Mutations in a minibinder against an NADPH-dependent FMN reductase-like protein

A tryptophan, with its broad indole ring, was the most distinctive residue of the site on the target, an NADPH-dependent FMN reductase-like domain-containing protein. All structures and effects described here came from computed models of the interface, not from measurement.

Target sequence: MHGKIKLAVIYGSVREGRFCDTVGGWVVEQVRTSEEFDLDVIDPLDESAKGESLRRRIGEADAFIVVTPEYNHSYPAALKGLIDAVNAEWQAKPVAFVSYGGASGGLRAVEHLRTVFAELHAVGTRDGVSFPNVWEHFDAQGDLKHPARAQRGMTVLLARLGWWAQALREARTHRSYSEVVA

Starting binder, 63 residues: LEEGLDPNDPDDVEFARIVRESGSEKTAAAIKLYKQLKNEMGFSVAEIRRILEEQGLLKPSSN

Modelled complex:
Amino acid sequence: MHGKIKLAVIYGSVREGRFCDTVGGWVVEQVRTSEEFDLDVIDPLDESAKGESLRRRIGEADAFIVVTPEYNHSYPAALKGLIDAVNAEWQAKPVAFVSYGGASGGLRAVEHLRTVFAELHAVGTRDGVSFPNVWEHFDAQGDLKHPARAQRGMTVLLARLGWWAQALREARTHRSYSEVVA
Amino acid sequence: LEEGLDPNDPDDVEFARIVRESGSEKTAAAIKLYKQLKNEMGFSVAEIRRILEEQGLLKPSSN
């Protein structure tokens, strides 16, 4: 089936007051302006982001965007728990990152996650968006104060993520990833 | 206390006092950002006060 790309946007934080709601909301808004994607928002606070429901949602996805803060130089424990709950469902699929934090903009968390997804046979894409000192970027309504740079970055991210997702979905359709070494 | 602040939390009590003394018109926005900065980012009340002043959500304490 070569319908729209099924894009899962995964939130990385479960902390009260998390900026993930704000940053993730902006990401969702950017995705929804595209006709190329069917969106699934996977929030670790939801009961449906666990167990068989999570496994099904990751398995159905063609691509991922992870929206994550940086906690203690790395990614949140809750995000790792979500990632570890499934295994083969990540294989041969692209993942992109939108990060936030203090001075680093969450980029250390992203670098650690690249090795995690590499272990799971996912393809980390090069284009990303980061928000250093995240509280400076968004107004009280949760909208970006100066959106142009982030919007350009997100446009490129989505275009290339879509390219990878289509290429890898076609490959998986022709020959399952697990059968390559059988 | 103001909506969203816990009277049993000493930081929330101190912040409520700061908001009342500031006379800010933007109390709801200030409280929202306060909770984000306190709970996700781990800032102290003093640090949050400075950030909110820089963002225009509290009146500066001088000048």
């Amino acid at each position: 089936m070569h319908g729209k790309i099924k894009l899962a946007v995964i939130y990385g934080s479960v902390r009260e007051g998390r900026f993930c709601d704000t940053v993730g909301g902006w990401v969702v808004e950017q995705v929804r302006t595209s006709e190329e994607f069917d969106l699934d928002v996977i929030d670790p606070l939801d009961e449906s982001a666990k167990g068989e429901s999570l496994r099904r949602r990751i398995g159905e996805a063609d691509a991922f965007i992870v929206v994550t803060p940086e906690y203690n130089h790395s990614y949140p424990a809750a995000l790792k728990g979500l990632i570890d709950a499934v295994n083969a469902e990540w294989q041969a699929k692209p993942v992109a990152f939108v990060s936030y934090g203090g001075a680093s903009g969450g980029l250390r968390a992203v670098e650690h996650l690249r090795t995690v997804f590499a272990e799971l046979h996912a393809v980390g894409t090069r284009d990303g968006v980061s928000f250093p000192n995240v509280w400076e970027h968004f107004d009280a309504q949760g909208d970006l104060k100066h959106p142009a740079r982030a919007q350009r970055g997100m446009t490129v991210l989505l275009a290339r993520l879509g390219w990878w997702a289509q290429a890898l979905r076609e490959a998986r359709t022709h020959r399952s990833y697990s059968e390559v070494v059988a | 206390l103001e909506e969203g602040l816990d009277p049993n939390d000493p930081d929330d009590v101190e912040f409520a006092r700061i908001v009342r003394e500031s006379g800010s018109e933007k109390t709801a926005a200030a409280i929202k950002l306060y909770k984000q900065l306190k709970n996700e980012m781990g800032f102290s009340v003093a640090e949050i006060r400075r950030i909110l002043e820089e963002q225009g959500l509290l009146k500066p304490s001088s000048n």

The target's tryptophan, W135, lay in a helix and touched binder L37, M41, F43 and I51. Binder E40, in helix 2, reached the target's S13–F19 stretch and its tyrosines Y71 and Y100. Each step mutated the baseline, the best design up to that point.

Step 1. N39→H with E40→M, both in helix 2, ranked far worse and was discarded. Binder N39 had rested against target E16, while E40 had hydrogen-bonded to target S13, Y71, Y100 and the backbone of F19. The variant could not be placed reliably on the target. Methionine cannot replace a carboxylate's hydrogen bonds, a likely cause, although the histidine may have contributed.

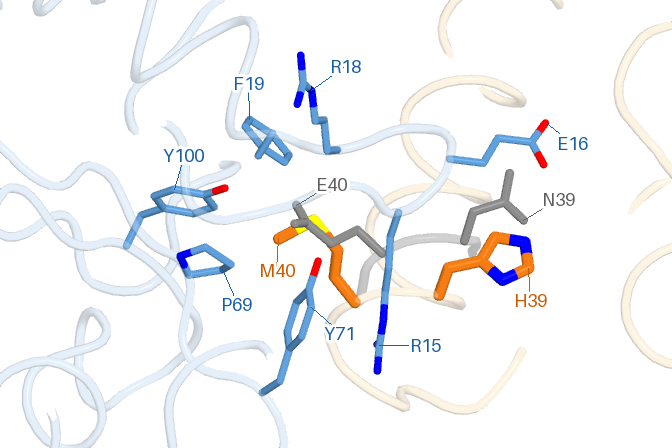
E40→M and N39→H near target R15, E16, Y71 and Y100, with old side chains gray, new ones orange and target residues blue. The close-ups each come from a single predicted structure, whose polar contacts are dashed; the discussion ignores those that don't recur across predictions.

Step 2. Q36→R and M41→F, in helix 2, were together predicted to bind better and gave the new baseline. Arginine kept the glutamine's contacts with target G17 and F19, adding hydrogen bonds to T22 and the backbone of G17 and R18. Phenylalanine kept the methionine's contacts with target F19, G101 and W135 and also reached Y100 and V134. A long hydrogen-bond donor and a ring among aromatic neighbours plausibly outweighed the loss of binder K35's salt bridge to target E16.

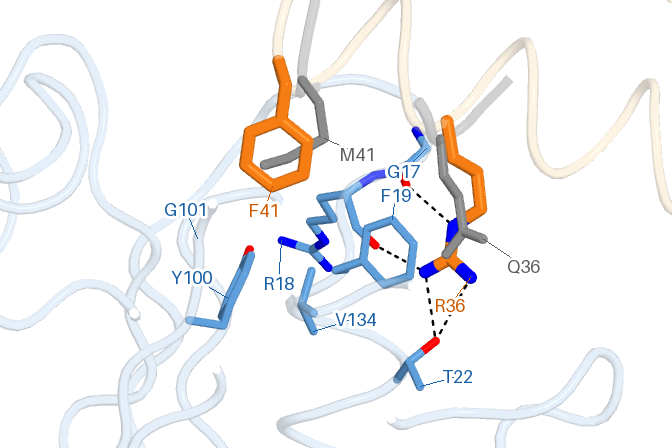
M41→F and Q36→R with target G17, R18, F19, T22, Y100 and V134.

Step 3. With E40→K and F41→W, the design ranked far worse, and the baseline stood. No dependable binding mode emerged. Lysine put a positive charge where glutamate had accepted hydrogen bonds beside target R15 and R18, and tryptophan may have been too large for the phenylalanine's space. Either could have been responsible.

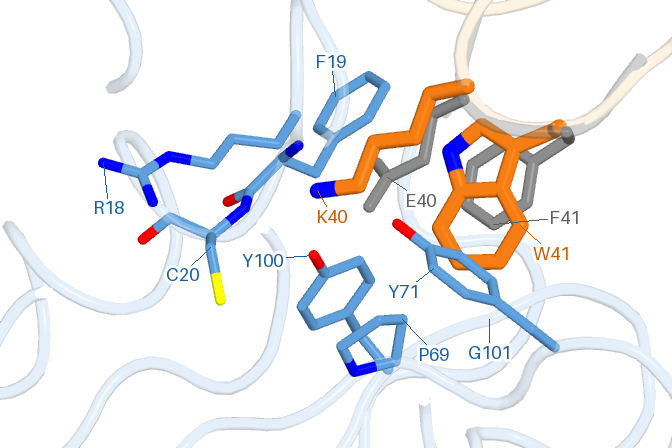
E40→K and F41→W, laid onto the earlier design's pose, with target R18, F19, Y71 and Y100.

Step 4. F43→L, in the loop after helix 2, and Q55→Y, in helix 3, ranked worse and were dropped. Leucine still touched target W135. Tyrosine exchanged the glutamine's hydrogen bond to target K145 for bonds to the backbone of W135 and F138, and it lay against A140. These contacts did not clearly explain the decline.

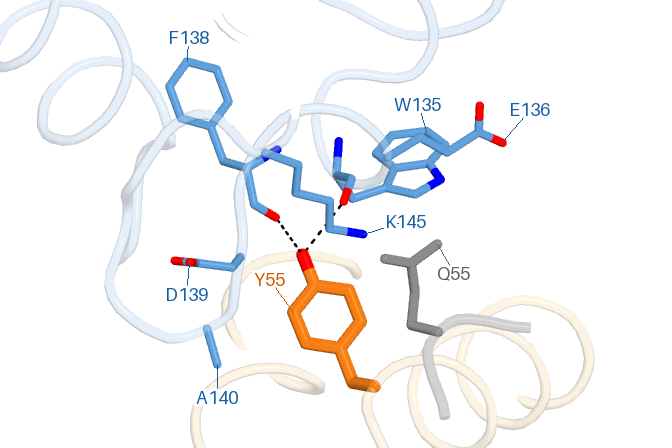
Q55→Y with target W135, F138, A140 and K145.

Step 5. The helix 2 pair R36→H and L37→A was predicted to bind far worse and was not kept. Histidine still bonded to the backbone of target G17 but lost the arginine's bonds to R18 and T22. Alanine gave up the leucine's contact with target W135, and binder F41 parted from target F19. Shorter side chains apparently cost both polar and nonpolar contact.

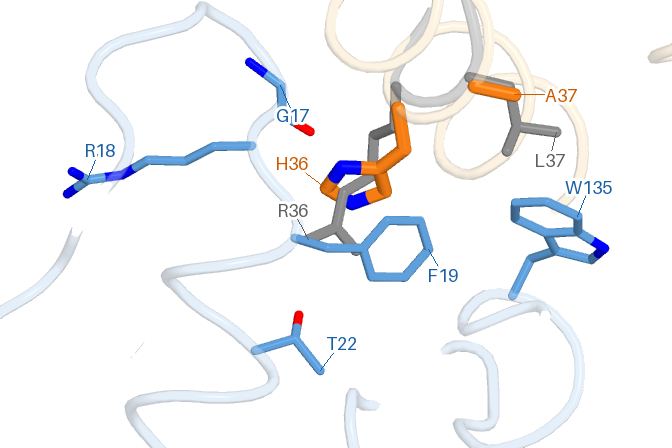
R36→H and L37→A with target G17, R18, T22 and W135.

Step 6. E40→A with F43→V ranked far worse, leaving the baseline unchanged. The binder's position became uncertain. Alanine had no group to bond with target S13, Y71 or Y100, and valine offered W135 less surface than phenylalanine had, so both mutations were plausible causes.

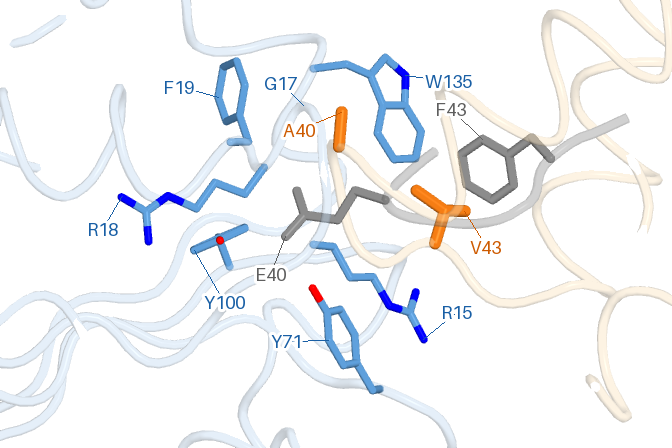
E40→A and F43→V with target R15, Y71, Y100 and W135.

Step 7. After F41→Y and Q55→P, the binder ranked far worse and the variant was set aside. The model found no trustworthy arrangement of the complex. Tyrosine added a hydroxyl to a ring that had sat among target F19, Y100, V134 and W135. Proline could not keep the hydrogen bond to target K145 and may have disturbed helix 3, so the hydroxyl could not be blamed alone.

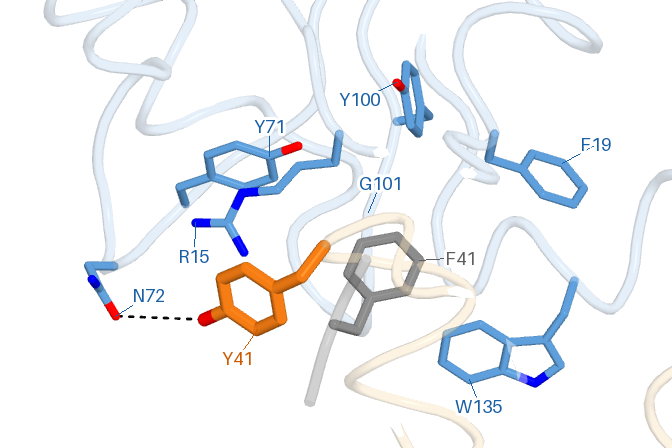
F41→Y with target F19, Y100, G101 and W135.

Step 8. L33→V and F41→R, in helix 2, were predicted to bind far worse and were not retained. Binder L33 had touched target F19, but the variant's contacts could not be established. Arginine probably suited the largely nonpolar surroundings of position 41 poorly, and valine may also have weakened the helix.

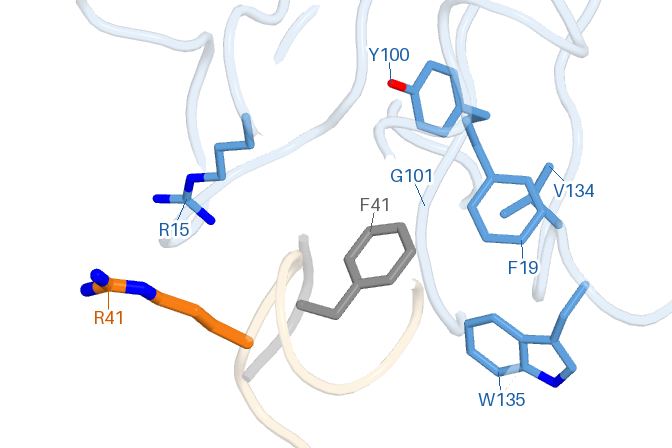
F41→R, laid onto the earlier design's pose, with target F19, Y100, V134 and W135.

Step 9. Combining E40→N with F43→L ranked far worse, and the baseline held. Asparagine bonded to the backbone of target E16 and G17 but lost the glutamate's bonds to S13, Y71, Y100 and F19. Leucine again touched target W135. F43→L had accompanied a smaller decline in step 4, which suggested that the shorter, uncharged residue at position 40 did much of the harm.

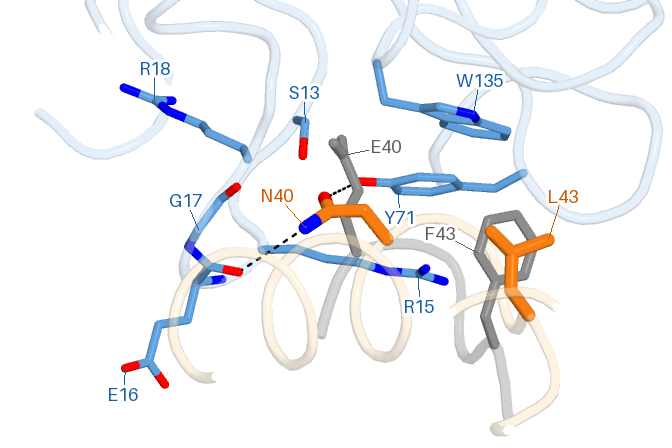
E40→N and F43→L with target S13, E16, G17, Y71 and W135.

Step 10. L37→F with E40→K also ranked far worse and was discarded. As in step 3, lysine at position 40 came with an unresolved placement of the binder, consistent with a poor tolerance of charge reversal there. Whether phenylalanine could replace leucine against target W135 remained unknown.

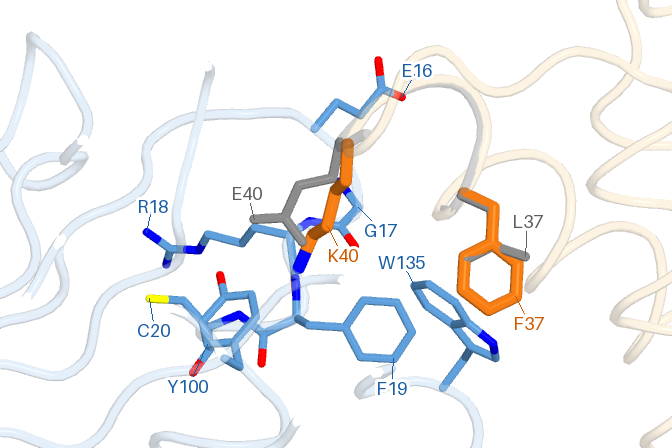
E40→K and L37→F, laid onto the earlier design's pose, with target R18, F19, Y100 and W135.

Step 11. R36→Q, restoring the starting residue, and Q55→Y were predicted to bind far worse and were dropped. Glutamine still lay against target G17 and F19 but made none of the arginine's hydrogen bonds. Tyrosine rested on target W135 and E136, without the bond to K145. The loss exceeded that of step 4, which also contained Y55, hinting that R36 mattered.

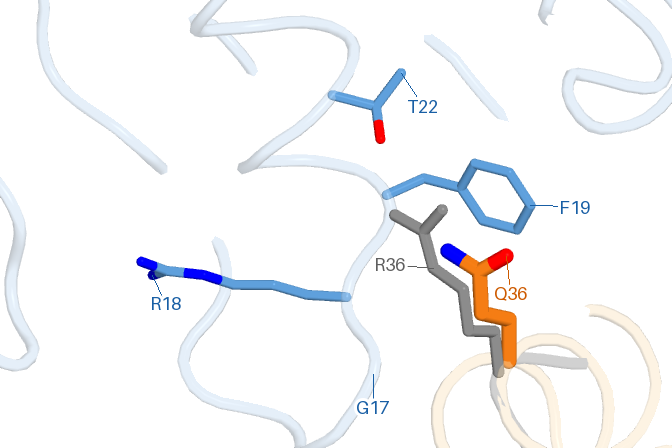
R36→Q with target G17, R18, F19 and T22.

Step 12. N39→G, in helix 2, and G42→R, in the following loop, ranked better and became the baseline. Glycine, like the asparagine before it, only grazed target R15 and E16. Position 42 had made no lasting contact, whereas arginine lay against target R15. Guanidinium groups can stack despite their like charges, which may have helped. Binder L37 also regained target F19 and E40 reached P69, while L33 drew away from F19. Neither mutation could be credited alone.

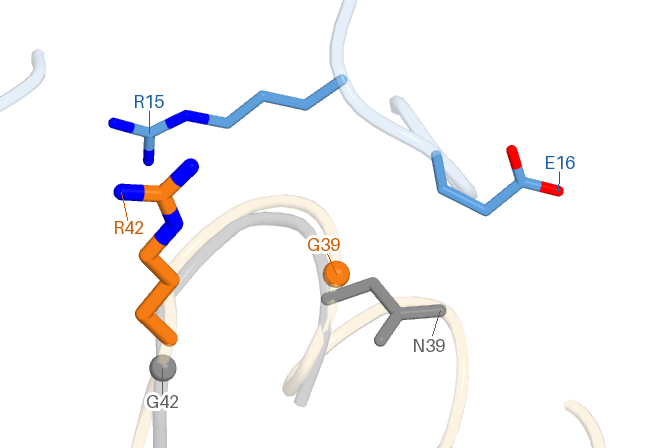
N39→G and G42→R with target R15 and E16.

Step 13. With R36→G and F43→I, the design ranked far worse, and neither mutation was kept. Glycine lost the arginine's hydrogen bonds and only brushed target G17 and F19, whereas isoleucine maintained contact with W135. Removing the arginine seemed the likelier cause, in line with steps 5 and 11.

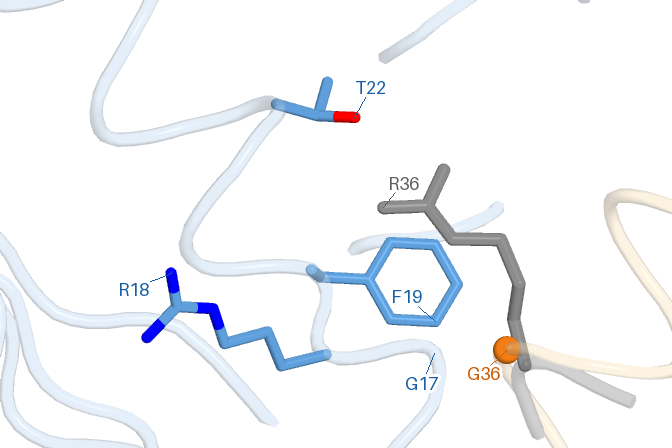
R36→G with target G17, R18, F19 and T22.

Step 14. L33→I with R42→Q was predicted to bind worse, so the baseline remained. Leucine had only skimmed target F19 and W135, whereas isoleucine met A140. Glutamine kept little of the contact with target R15. Binder R36 also left the backbone of target G17 and R18 for that of A140, so the decline may have reflected a looser hold on that loop.

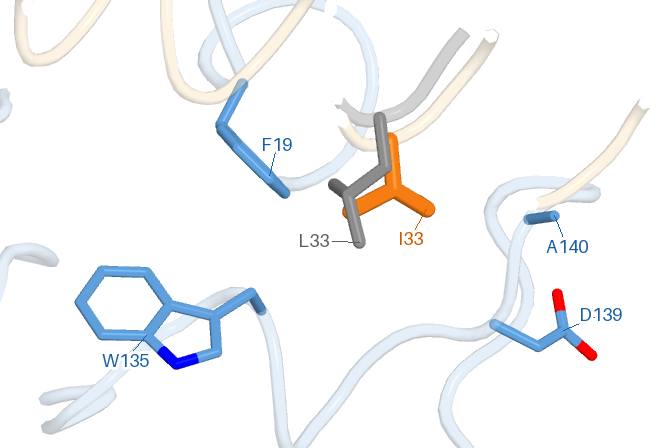
L33→I with target F19, W135 and A140.

Step 15. E40→Y and R42→K ranked far worse and were not adopted. The complex could not be modelled with confidence. Lysine preserved the charge that had lain beside target R15, so the likelier cause was a bulky, neutral ring replacing the carboxylate that had bonded to S13, Y71 and Y100.

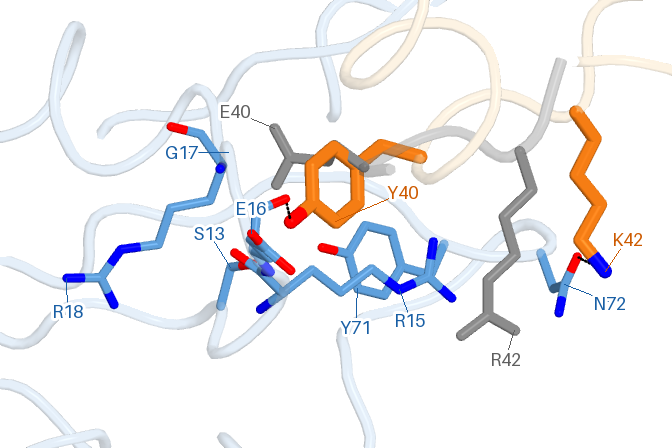
E40→Y and R42→K with target S13, R15, R18 and Y71.

The best design was that of step 12, carrying Q36→R, N39→G, M41→F and G42→R. It ranked far better than the start, and its interface was predicted with confidence.

Final binder: LEEGLDPNDPDDVEFARIVRESGSEKTAAAIKLYKRLKGEFRFSVAEIRRILEEQGLLKPSSN

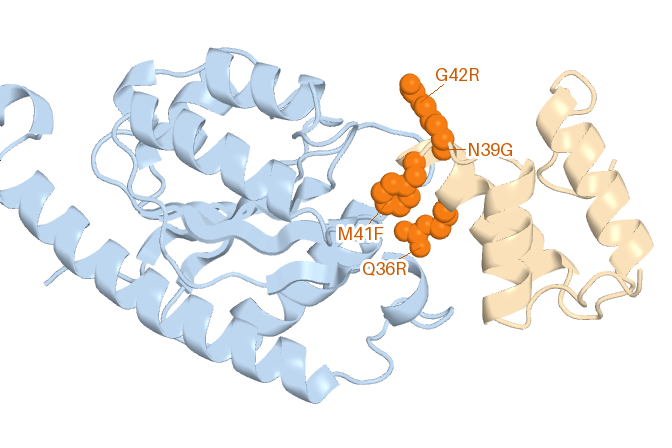
The whole final complex, with the target pale blue, the binder pale orange and side chains that differ from the start as orange spheres.

Overall, the predictions favored an interface carried by helix 2 and the loop after it. Binder position 40 called for glutamate, bonded to target S13, Y71, Y100 and the F19 backbone. Position 36 favored arginine, long enough to reach target T22 and the G17–R18 backbone. Position 41 favored phenylalanine among target F19, Y100, V134 and W135, with nonpolar L37, F43 and I51 also covering W135. Arginine at 42, beside target R15, was favored in combination with glycine at 39. The predictions argued against neutral or positive residues at 40, shorter ones at 36, and larger or more polar ones at 41, although every mutation was tested with a partner and these individual preferences remained inferences.